# Substitutions in an antibody Fv against a Flexivirga SRPBCC family protein

The target is an SRPBCC family protein from Flexivirga.

Target sequence: MPKNLEEFIEIDASPAAVWAIASDLTRMPEWSPQTRKTIIRGGPIGEGSLMINLNRSGIKVWPTRSKVVAFEPEQRIAWKIRENHAIWSFELESMDDGTRTKLIERRDVSGDTTKLSKTLIDKFMSGETAFEQDLAIGMRQTLQRIRRAAESAS

Starting heavy and light chains, each numbered sequentially: VH: EVQLLESGPELVRLGASVKVSCKASGYTPGITTFYWVKQSHGKSLEWIGYILPDIDYTSYNQKFKGKATLTVDKSSSTAFMHLNSLTSEDSAVYYCARDDFDDDSDGALEYWGQGTSVTVSS VL: DIVMTQAAPSVPVTPGESVSISCRSSKSLVRYNGPTSLYWFLQRPGQSPQLLIYRVSNRYSGVPDRFSGSGSGTAFTLRISKVEAEDVGVYYCMQESFFPITFGGGTKLDVK

The predicted pose of the binder on its target:
Amino acid sequence: MPKNLEEFIEIDASPAAVWAIASDLTRMPEWSPQTRKTIIRGGPIGEGSLMINLNRSGIKVWPTRSKVVAFEPEQRIAWKIRENHAIWSFELESMDDGTRTKLIERRDVSGDTTKLSKTLIDKFMSGETAFEQDLAIGMRQTLQRIRRAAESAS
Amino acid sequence: EVQLLESGPELVRLGASVKVSCKASGYTPGITTFYWVKQSHGKSLEWIGYILPDIDYTSYNQKFKGKATLTVDKSSSTAFMHLNSLTSEDSAVYYCARDDFDDDSDGALEYWGQGTSVTVSS
Amino acid sequence: DIVMTQAAPSVPVTPGESVSISCRSSKSLVRYNGPTSLYWFLQRPGQSPQLLIYRVSNRYSGVPDRFSGSGSGTAFTLRISKVEAEDVGVYYCMQESFFPITFGGGTKLDVK
Repeated sequence: MPKNLEEFIEIDASPAAVWAIASDLTRMPEWSPQTRKTIIRGGPIGEGSLMINLNRSGIKVWPTRSKVVAFEPEQRIAWKIRENHAIWSFELESMDDGTRTKLIERRDVSGDTTKLSKTLIDKFMSGETAFEQDLAIGMRQTLQRIRRAAESAS
Repeated sequence: EVQLLESGPELVRLGASVKVSCKASGYTPGITTFYWVKQSHGKSLEWIGYILPDIDYTSYNQKFKGKATLTVDKSSSTAFMHLNSLTSEDSAVYYCARDDFDDDSDGALEYWGQGTSVTVSS
Repeated sequence: DIVMTQAAPSVPVTPGESVSISCRSSKSLVRYNGPTSLYWFLQRPGQSPQLLIYRVSNRYSGVPDRFSGSGSGTAFTLRISKVEAEDVGVYYCMQESFFPITFGGGTKLDVK
């Protein structure tokens, strides 16, 4: 059974500065080792925006399509993956009177999963546990790179 | 409403090549995927591949790698399938199909062309 | 490759009756994360296929509610209640849970 994943980092920059970087999902290839390219269809990013992501894991490259399902400036951006219904998000929490930010990256999978037998879940879990560890490492790298960019721009 | 118009029937020789076109009418704001499907006479459907033109990504059924090449001309909204080195096994009706991702509905192969008959003669 | 099997190649039916068409996959269509991508199409005589049902049970826009889909894992069913003369044709299941995309062999509905 796939798991919800969460990683966070504390950044020495305001929520506005962090938001400007984190909400521009076309820059995801600069942060995420698992994103090769992100294209947004149409105008500026907002709720309802459609995206194409070109993903990478080792030598494998494949596309996914996604839609922004939440867009709350300086607070939260979330996007839903068409192919697997996972919801990814960045959430910002202001710290130290707005001079610092806690940036949280999540992957939520608790929606449209079908019921599975315990046997099938156990078989998937061993393989997916290694994949989920790789995702968590990538999420931490993403957050570290965003922090570096946001603190440099401040 | 999207409509797909394919090129007309083809009678071709063994070993030749053919290029089938699929022109989409109507603009949609969504992300487009074009699919190609083979239907041999009186038989089931086989997926050949798809192309996602916004990022120039193509995925092929391994059975058709080397046989089929998929392209899109975005300016004319026309998808193309090139079949090379034709044999009698390539005689079939070839359909293009399309979907557009622009809402929470995530169906595939929503719109279909009328089909292009390819007949390979000896 | 996942083999999609429609065991009945043909089903006769009288208008007004209900019918069920079965489809089985050689492997469970449950993915690690995401929906079961099982589809149903109708190909009327001399026409191209048309989408009826996506993701097991969702009717495509404009499809009458007499069509319904169900199933999970390896076994899926298309049910047509109150069959009409215009329902004649071949019904195909298709899976997109795993590549390559594969279709069933089809089930012809003979409406008398």

All structures and outcomes here are a model's predictions, plausible but never checked by measurement.

## Trial 1

Heavy Tyr50, in CDR-H2, only grazes target Pro63. What does tryptophan in its place do?

Result: The ranking hardly moves, and the starting design remains the template. The larger ring rests more fully against Pro63, to no evident benefit.

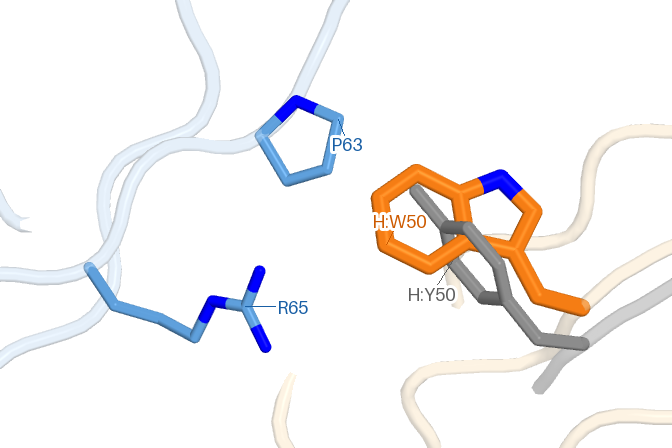
Tryptophan in place of heavy Tyr50 near target Pro63 and Arg65, with the old side chain gray, the new one orange and target residues blue. In every panel, a dashed line is a polar contact in that particular model; only those that persist from model to model count as bonds in the text.

## Trial 2

Heavy Phe101, in CDR-H3, lies against target Leu50, Arg65, Ser66 and Arg82, while light Gly34, in CDR-L1, brushes target Asn84. How does tyrosine at both positions fare?

Result: The calculation disfavors the pair. Heavy Tyr101 keeps the same partners and light Tyr34 meets target Glu83 and Asn84, but light Arg31 loses its hydrogen bond to the Glu83 backbone. The bulk replacing glycine may disturb CDR-L1, though either substitution could be responsible.

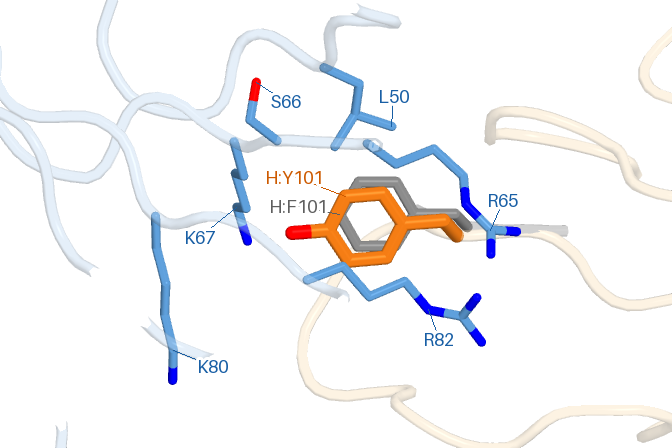
Tyrosine in place of heavy Phe101, with target Leu50, Arg65, Ser66 and Arg82.

## Trial 3

Heavy Ile31, in CDR-H1, contacts target Leu50, Met51, Ile52 and Arg65. Heavy Ile55, in CDR-H2, contacts target Ile39 and Ile52. What follows from proline in place of each?

Result: The design ranks far worse, and the model cannot place it reliably. Proline shortens the nonpolar reach and restricts the backbone, probably spoiling the fit to these greasy target strands.

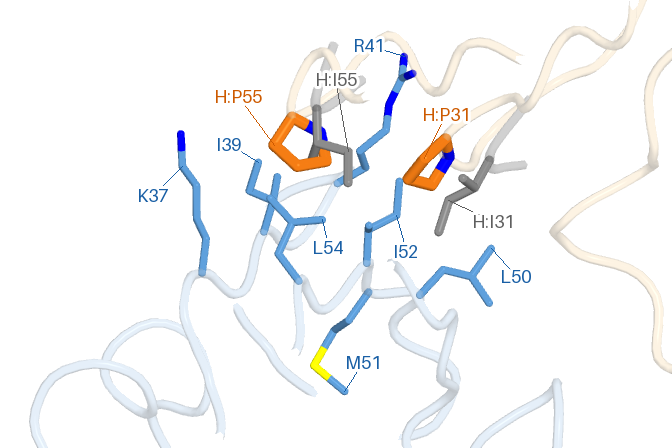
Prolines in place of heavy Ile31 and Ile55, with target Ile39, Leu50, Met51 and Ile52.

## Trial 4

Light Val30 touches target Leu116, and light Pro35 sits against target Asn84 and His85. What happens with isoleucine in place of Val30 and threonine in place of Pro35?

Result: This pair is strongly disfavored. Light Ile30 finds no lasting partner, light Thr35 only skims target Glu83 and Asn84, and light Tyr32 loses a hydrogen bond to target Glu132. Proline may have been holding CDR-L1 in shape, but its role is not isolated.

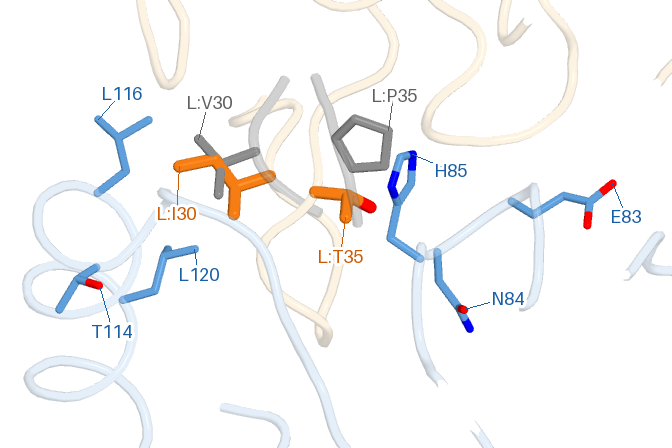
Isoleucine in place of light Val30 and threonine in place of light Pro35, with target Asn84, His85 and Leu116.

## Trial 5

The backbone of heavy Gly107, in CDR-H3, hydrogen-bonds to target Arg82. How does proline in its place compare?

Result: The calculation favors it, and it becomes the template. That hydrogen bond goes, as does heavy Asp99's salt bridge to Arg82. However, heavy Asp102 gains a backbone hydrogen bond to target Lys67, and heavy Asp104 a salt bridge to target Lys80. Proline probably sets this acidic loop in a shape that reaches the lysines.

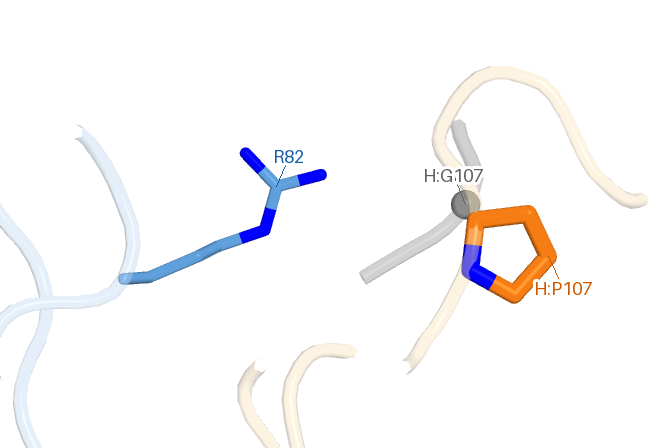
Proline in place of heavy Gly107, beside target Arg82.

## Trial 6

Heavy Asp102 now bonds through its backbone to target Lys67, and heavy Pro107 has only faint contact with target Arg82. What comes of tyrosine in place of Asp102 and glutamine in place of Pro107?

Result: The design ranks about level with the template, which stays. The bonds to target Lys67 and Lys80 disappear, while heavy Gln107 restores the backbone bond to Arg82 and heavy Asp106 regains a hydrogen bond to target His85. Gains and losses appear to cancel.

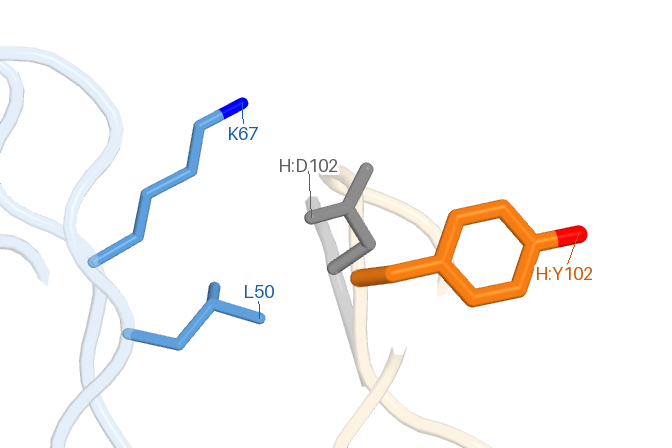
Tyrosine in place of heavy Asp102, with target Leu50 and Lys67.

## Trial 7

The ring of heavy Tyr57, in CDR-H2, spans target Leu54, Trp62 and Pro63. What is the effect of leucine in its place?

Result: Leucine ranks worse and is dropped. It retains only Pro63, suggesting that this nonpolar surface needs a broad, flat side chain.

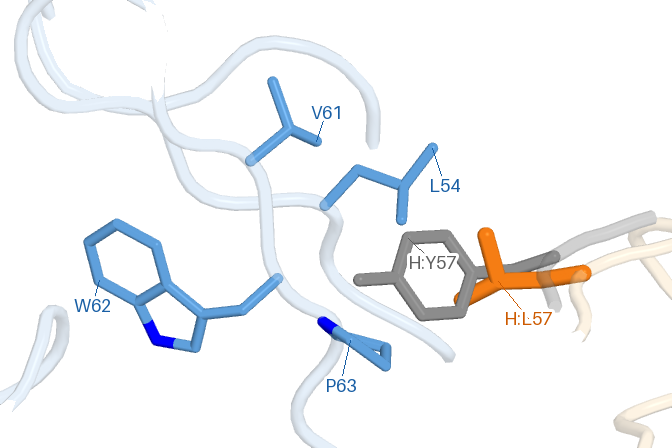
Leucine in place of heavy Tyr57, with target Leu54, Trp62 and Pro63.

## Trial 8

In the template, heavy Ile55 nestles among target Lys37, Ile39, Ile52 and Leu54. How does threonine in its place perform?

Result: The substitution is disfavored. Threonine keeps Ile39 and Ile52 but loses the others. Although branched like isoleucine, it is smaller and polar, and probably fills this hydrophobic site less well.

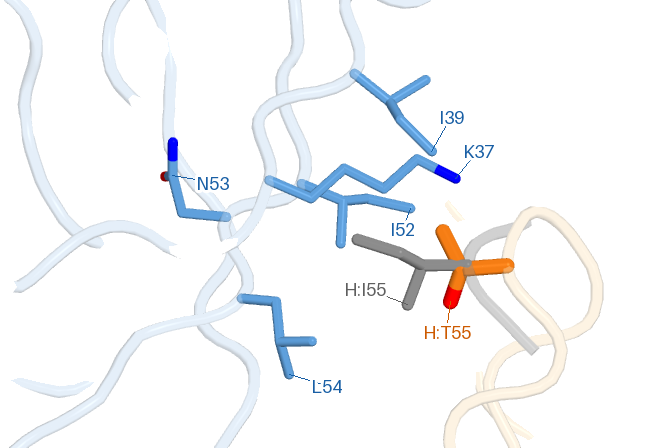
Threonine in place of heavy Ile55, with target Lys37, Ile39, Ile52 and Leu54.

## Trial 9

Light Tyr32 touches target Pro2, Met125, Glu128 and Glu132, hydrogen-bonding to the last. What happens with arginine in its place, together with proline in place of heavy Ile55 beside target Ile39 and Ile52?

Result: The ranking is far worse. Heavy Pro55 holds only Ile39. Light Arg32 forms a salt bridge with Glu132 but comes close to the like charge of target Arg107. Lost packing and repulsion could both contribute.

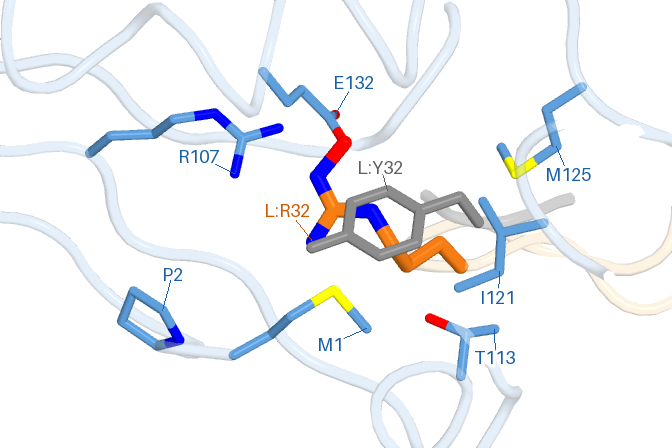
Arginine in place of light Tyr32, with target Pro2, Arg107, Met125 and Glu132.

## Trial 10

Heavy Leu52, in CDR-H2, leans on target Pro63, and light Tyr32 reaches from target Pro2 to Glu132. How do tyrosine in place of Leu52 and serine in place of Tyr32 fare?

Result: Together they rank worse. Heavy Tyr52 adds target Ile52 and a hydrogen bond to target Arg65, but light Ser32 keeps only Pro2. Losing the light-chain ring may outweigh the gain, although neither substitution is tested alone.

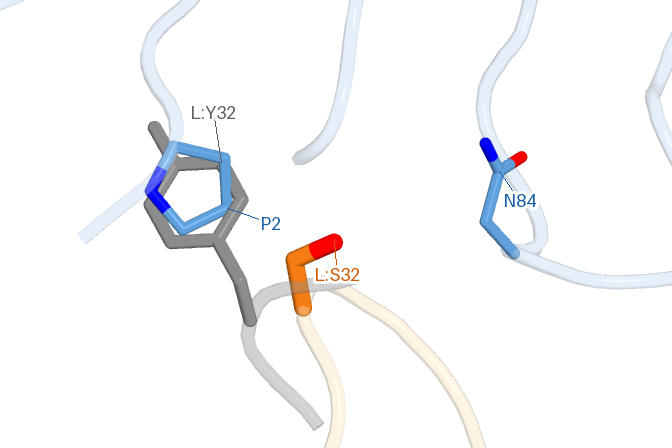
Serine in place of light Tyr32, with target Pro2 and Asn84 and the old binder laid onto the new pose.

## Trial 11

Heavy Gly30, in CDR-H1, makes a backbone hydrogen bond to target Arg41, and heavy Ile55 occupies its site by target Ile39 and Ile52. What do serine in place of Gly30 and tyrosine in place of Ile55 bring?

Result: The calculation heavily disfavors them and yields no trustworthy binding arrangement. Tyrosine may be too bulky, or CDR-H1 may need glycine's backbone freedom.

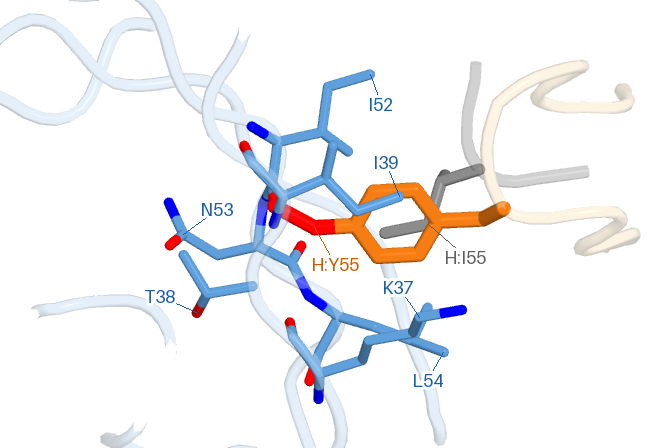
Tyrosine in place of heavy Ile55, with target Lys37, Ile39, Ile52 and Leu54.

## Trial 12

Heavy Leu52 and Tyr57 both touch target Pro63, with the tyrosine also covering target Leu54 and Trp62. What is the outcome of histidine in place of Leu52 and phenylalanine in place of Tyr57?

Result: This design ranks better, and both substitutions enter the template. Heavy His52 extends to target Ile52 and Arg65, heavy Phe57 keeps Leu54 and Pro63, and heavy Ile31 gains a backbone hydrogen bond to Arg65. The rings may seat the heavy chain more snugly, but the credit cannot be divided.

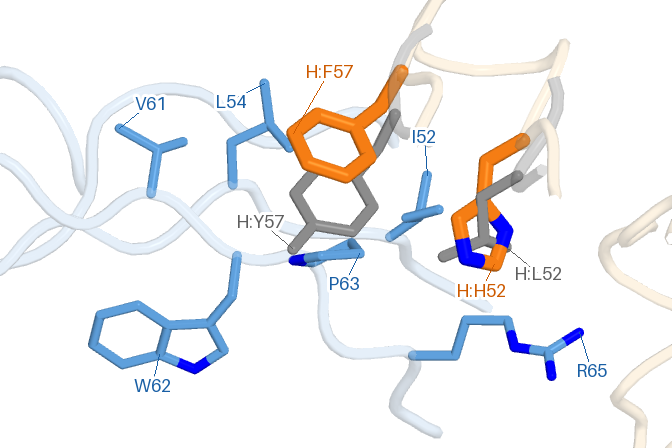
Histidine in place of heavy Leu52 and phenylalanine in place of heavy Tyr57, with target Ile52, Leu54, Pro63 and Arg65.

## Trial 13

Heavy Pro29, in CDR-H1, is now only lightly in contact with target Arg41. What does aspartate in its place do?

Result: The calculation shows no clear preference, so the template keeps proline. Aspartate skirts target Arg41 and Leu50 without forming a salt bridge. An opposite charge nearby is evidently not enough.

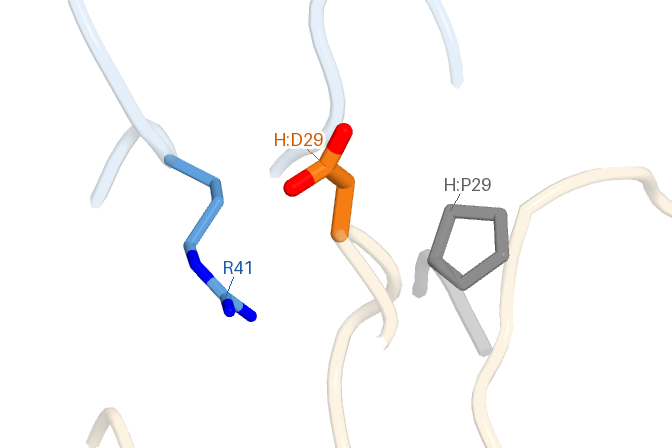
Aspartate in place of heavy Pro29, beside target Arg41.

## Trial 14

Heavy Phe101 lies among target Leu50, Arg65, Ser66, Lys67 and Arg82, and light Val30 touches target Leu116. How do tryptophan in place of Phe101 and serine in place of Val30 compare with the template?

Result: The pair is favored and carried forward. Heavy Trp101 keeps the same partners, while light Ser30 has no persistent contact. Heavy Asp102 gains a salt bridge to Lys67, and heavy Asp104 a hydrogen bond to target His85. The larger ring may help position CDR-H3, though serine could also contribute.

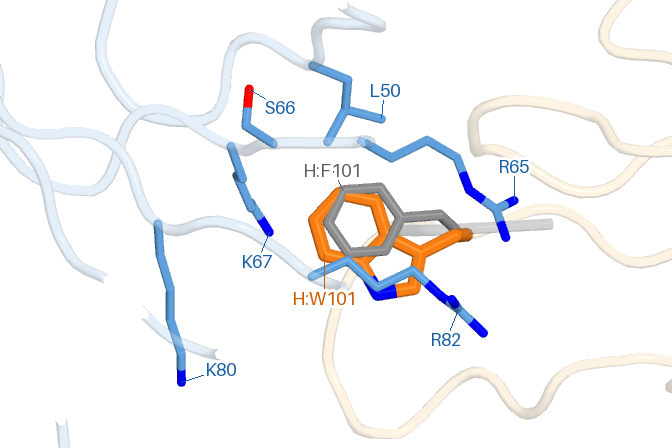
Tryptophan in place of heavy Phe101, with target Leu50, Arg65, Lys67 and Arg82.

## Trial 15

Heavy Ile55 now contacts target Lys37, Ile39, Ile52, Asn53 and Leu54. What happens with methionine in its place?

Result: Methionine ranks worse. It reaches the same residues, while heavy Phe57 loses target Val61 and heavy Asp54 gains a salt bridge to target Arg41. These contacts offer no clear explanation, but isoleucine's stiffer, branched shape may fit better.

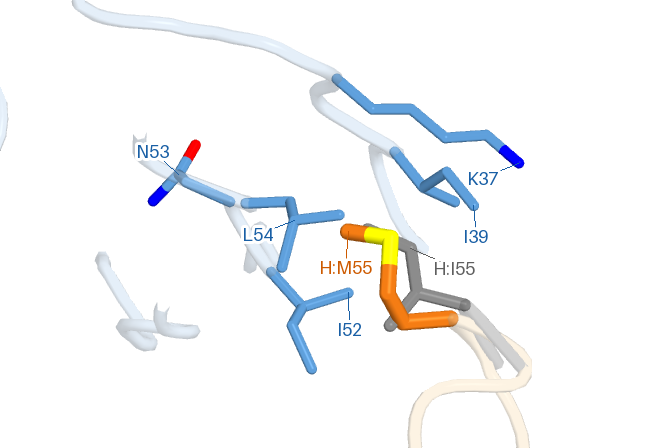
Methionine in place of heavy Ile55, with target Lys37, Ile39, Ile52 and Leu54.

## Trial 16

Heavy Asp54, in CDR-H2, makes only glancing contact with target Ile39 and Ile52. What follows from glycine in its place?

Result: The design ranks far worse and is discarded. The binder shifts, losing the backbone hydrogen bonds from heavy Gly30 to target Arg41 and from heavy Ile31 to target Arg65. Aspartate probably supports the loop's shape, which flexible glycine would loosen.

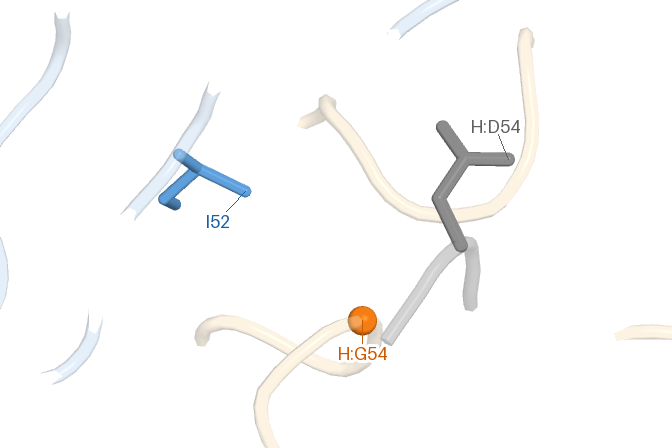
Glycine in place of heavy Asp54, beside target Ile52.

## The final design

The best design overall comes from trial 14. It carries heavy His52, Phe57, Trp101 and Pro107 and light Ser30, ranks far better than the start, and has a confidently predicted interface.

Final sequences: VH: EVQLLESGPELVRLGASVKVSCKASGYTPGITTFYWVKQSHGKSLEWIGYIHPDIDFTSYNQKFKGKATLTVDKSSSTAFMHLNSLTSEDSAVYYCARDDWDDDSDPALEYWGQGTSVTVSS VL: DIVMTQAAPSVPVTPGESVSISCRSSKSLSRYNGPTSLYWFLQRPGQSPQLLIYRVSNRYSGVPDRFSGSGSGTAFTLRISKVEAEDVGVYYCMQESFFPITFGGGTKLDVK

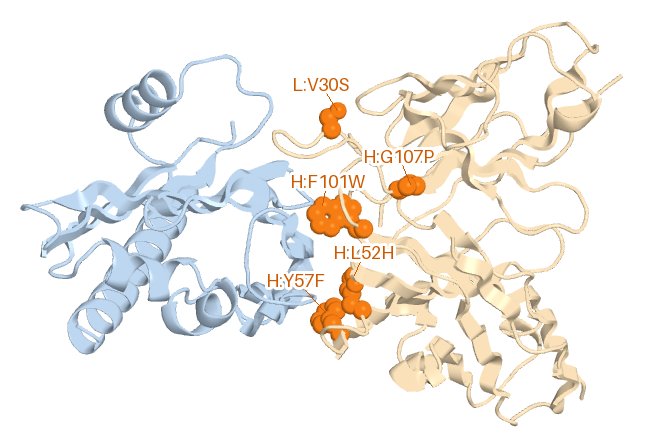
The final complex, with the target pale blue, the binder pale orange and side chains that differ from the start as orange spheres.

## What this target wants from a binder

The predictions favor close-fitting, mostly nonpolar side chains over the target strands bearing Ile39, Leu50, Ile52, Leu54 and Pro63. Heavy Ile31 and Ile55 supply branched hydrocarbon, and heavy Tyr50, His52, Phe57 and Trp101 supply rings.

They also favor acidic partners for the neighboring positive charges: heavy Asp99 for target Arg65, heavy Asp102 for target Lys67, heavy Asp104 for target Lys80 and light Glu96 for target Arg82. Heavy Pro107 seems to help present the CDR-H3 aspartates. Heavy Gly30, Ile31 and Thr33 add hydrogen bonds to target Arg41 and Arg65, while light Tyr32, Asn33 and Pro35 cover the area around target Pro2, Asn84, His85 and Val109.

The calculation argues against replacing heavy Ile55, putting leucine at heavy 57 or putting glycine at heavy 54. It also disfavors the designs that replace heavy Gly30 or Ile31, or light Tyr32, Gly34 or Pro35, though only paired substitutions test those positions.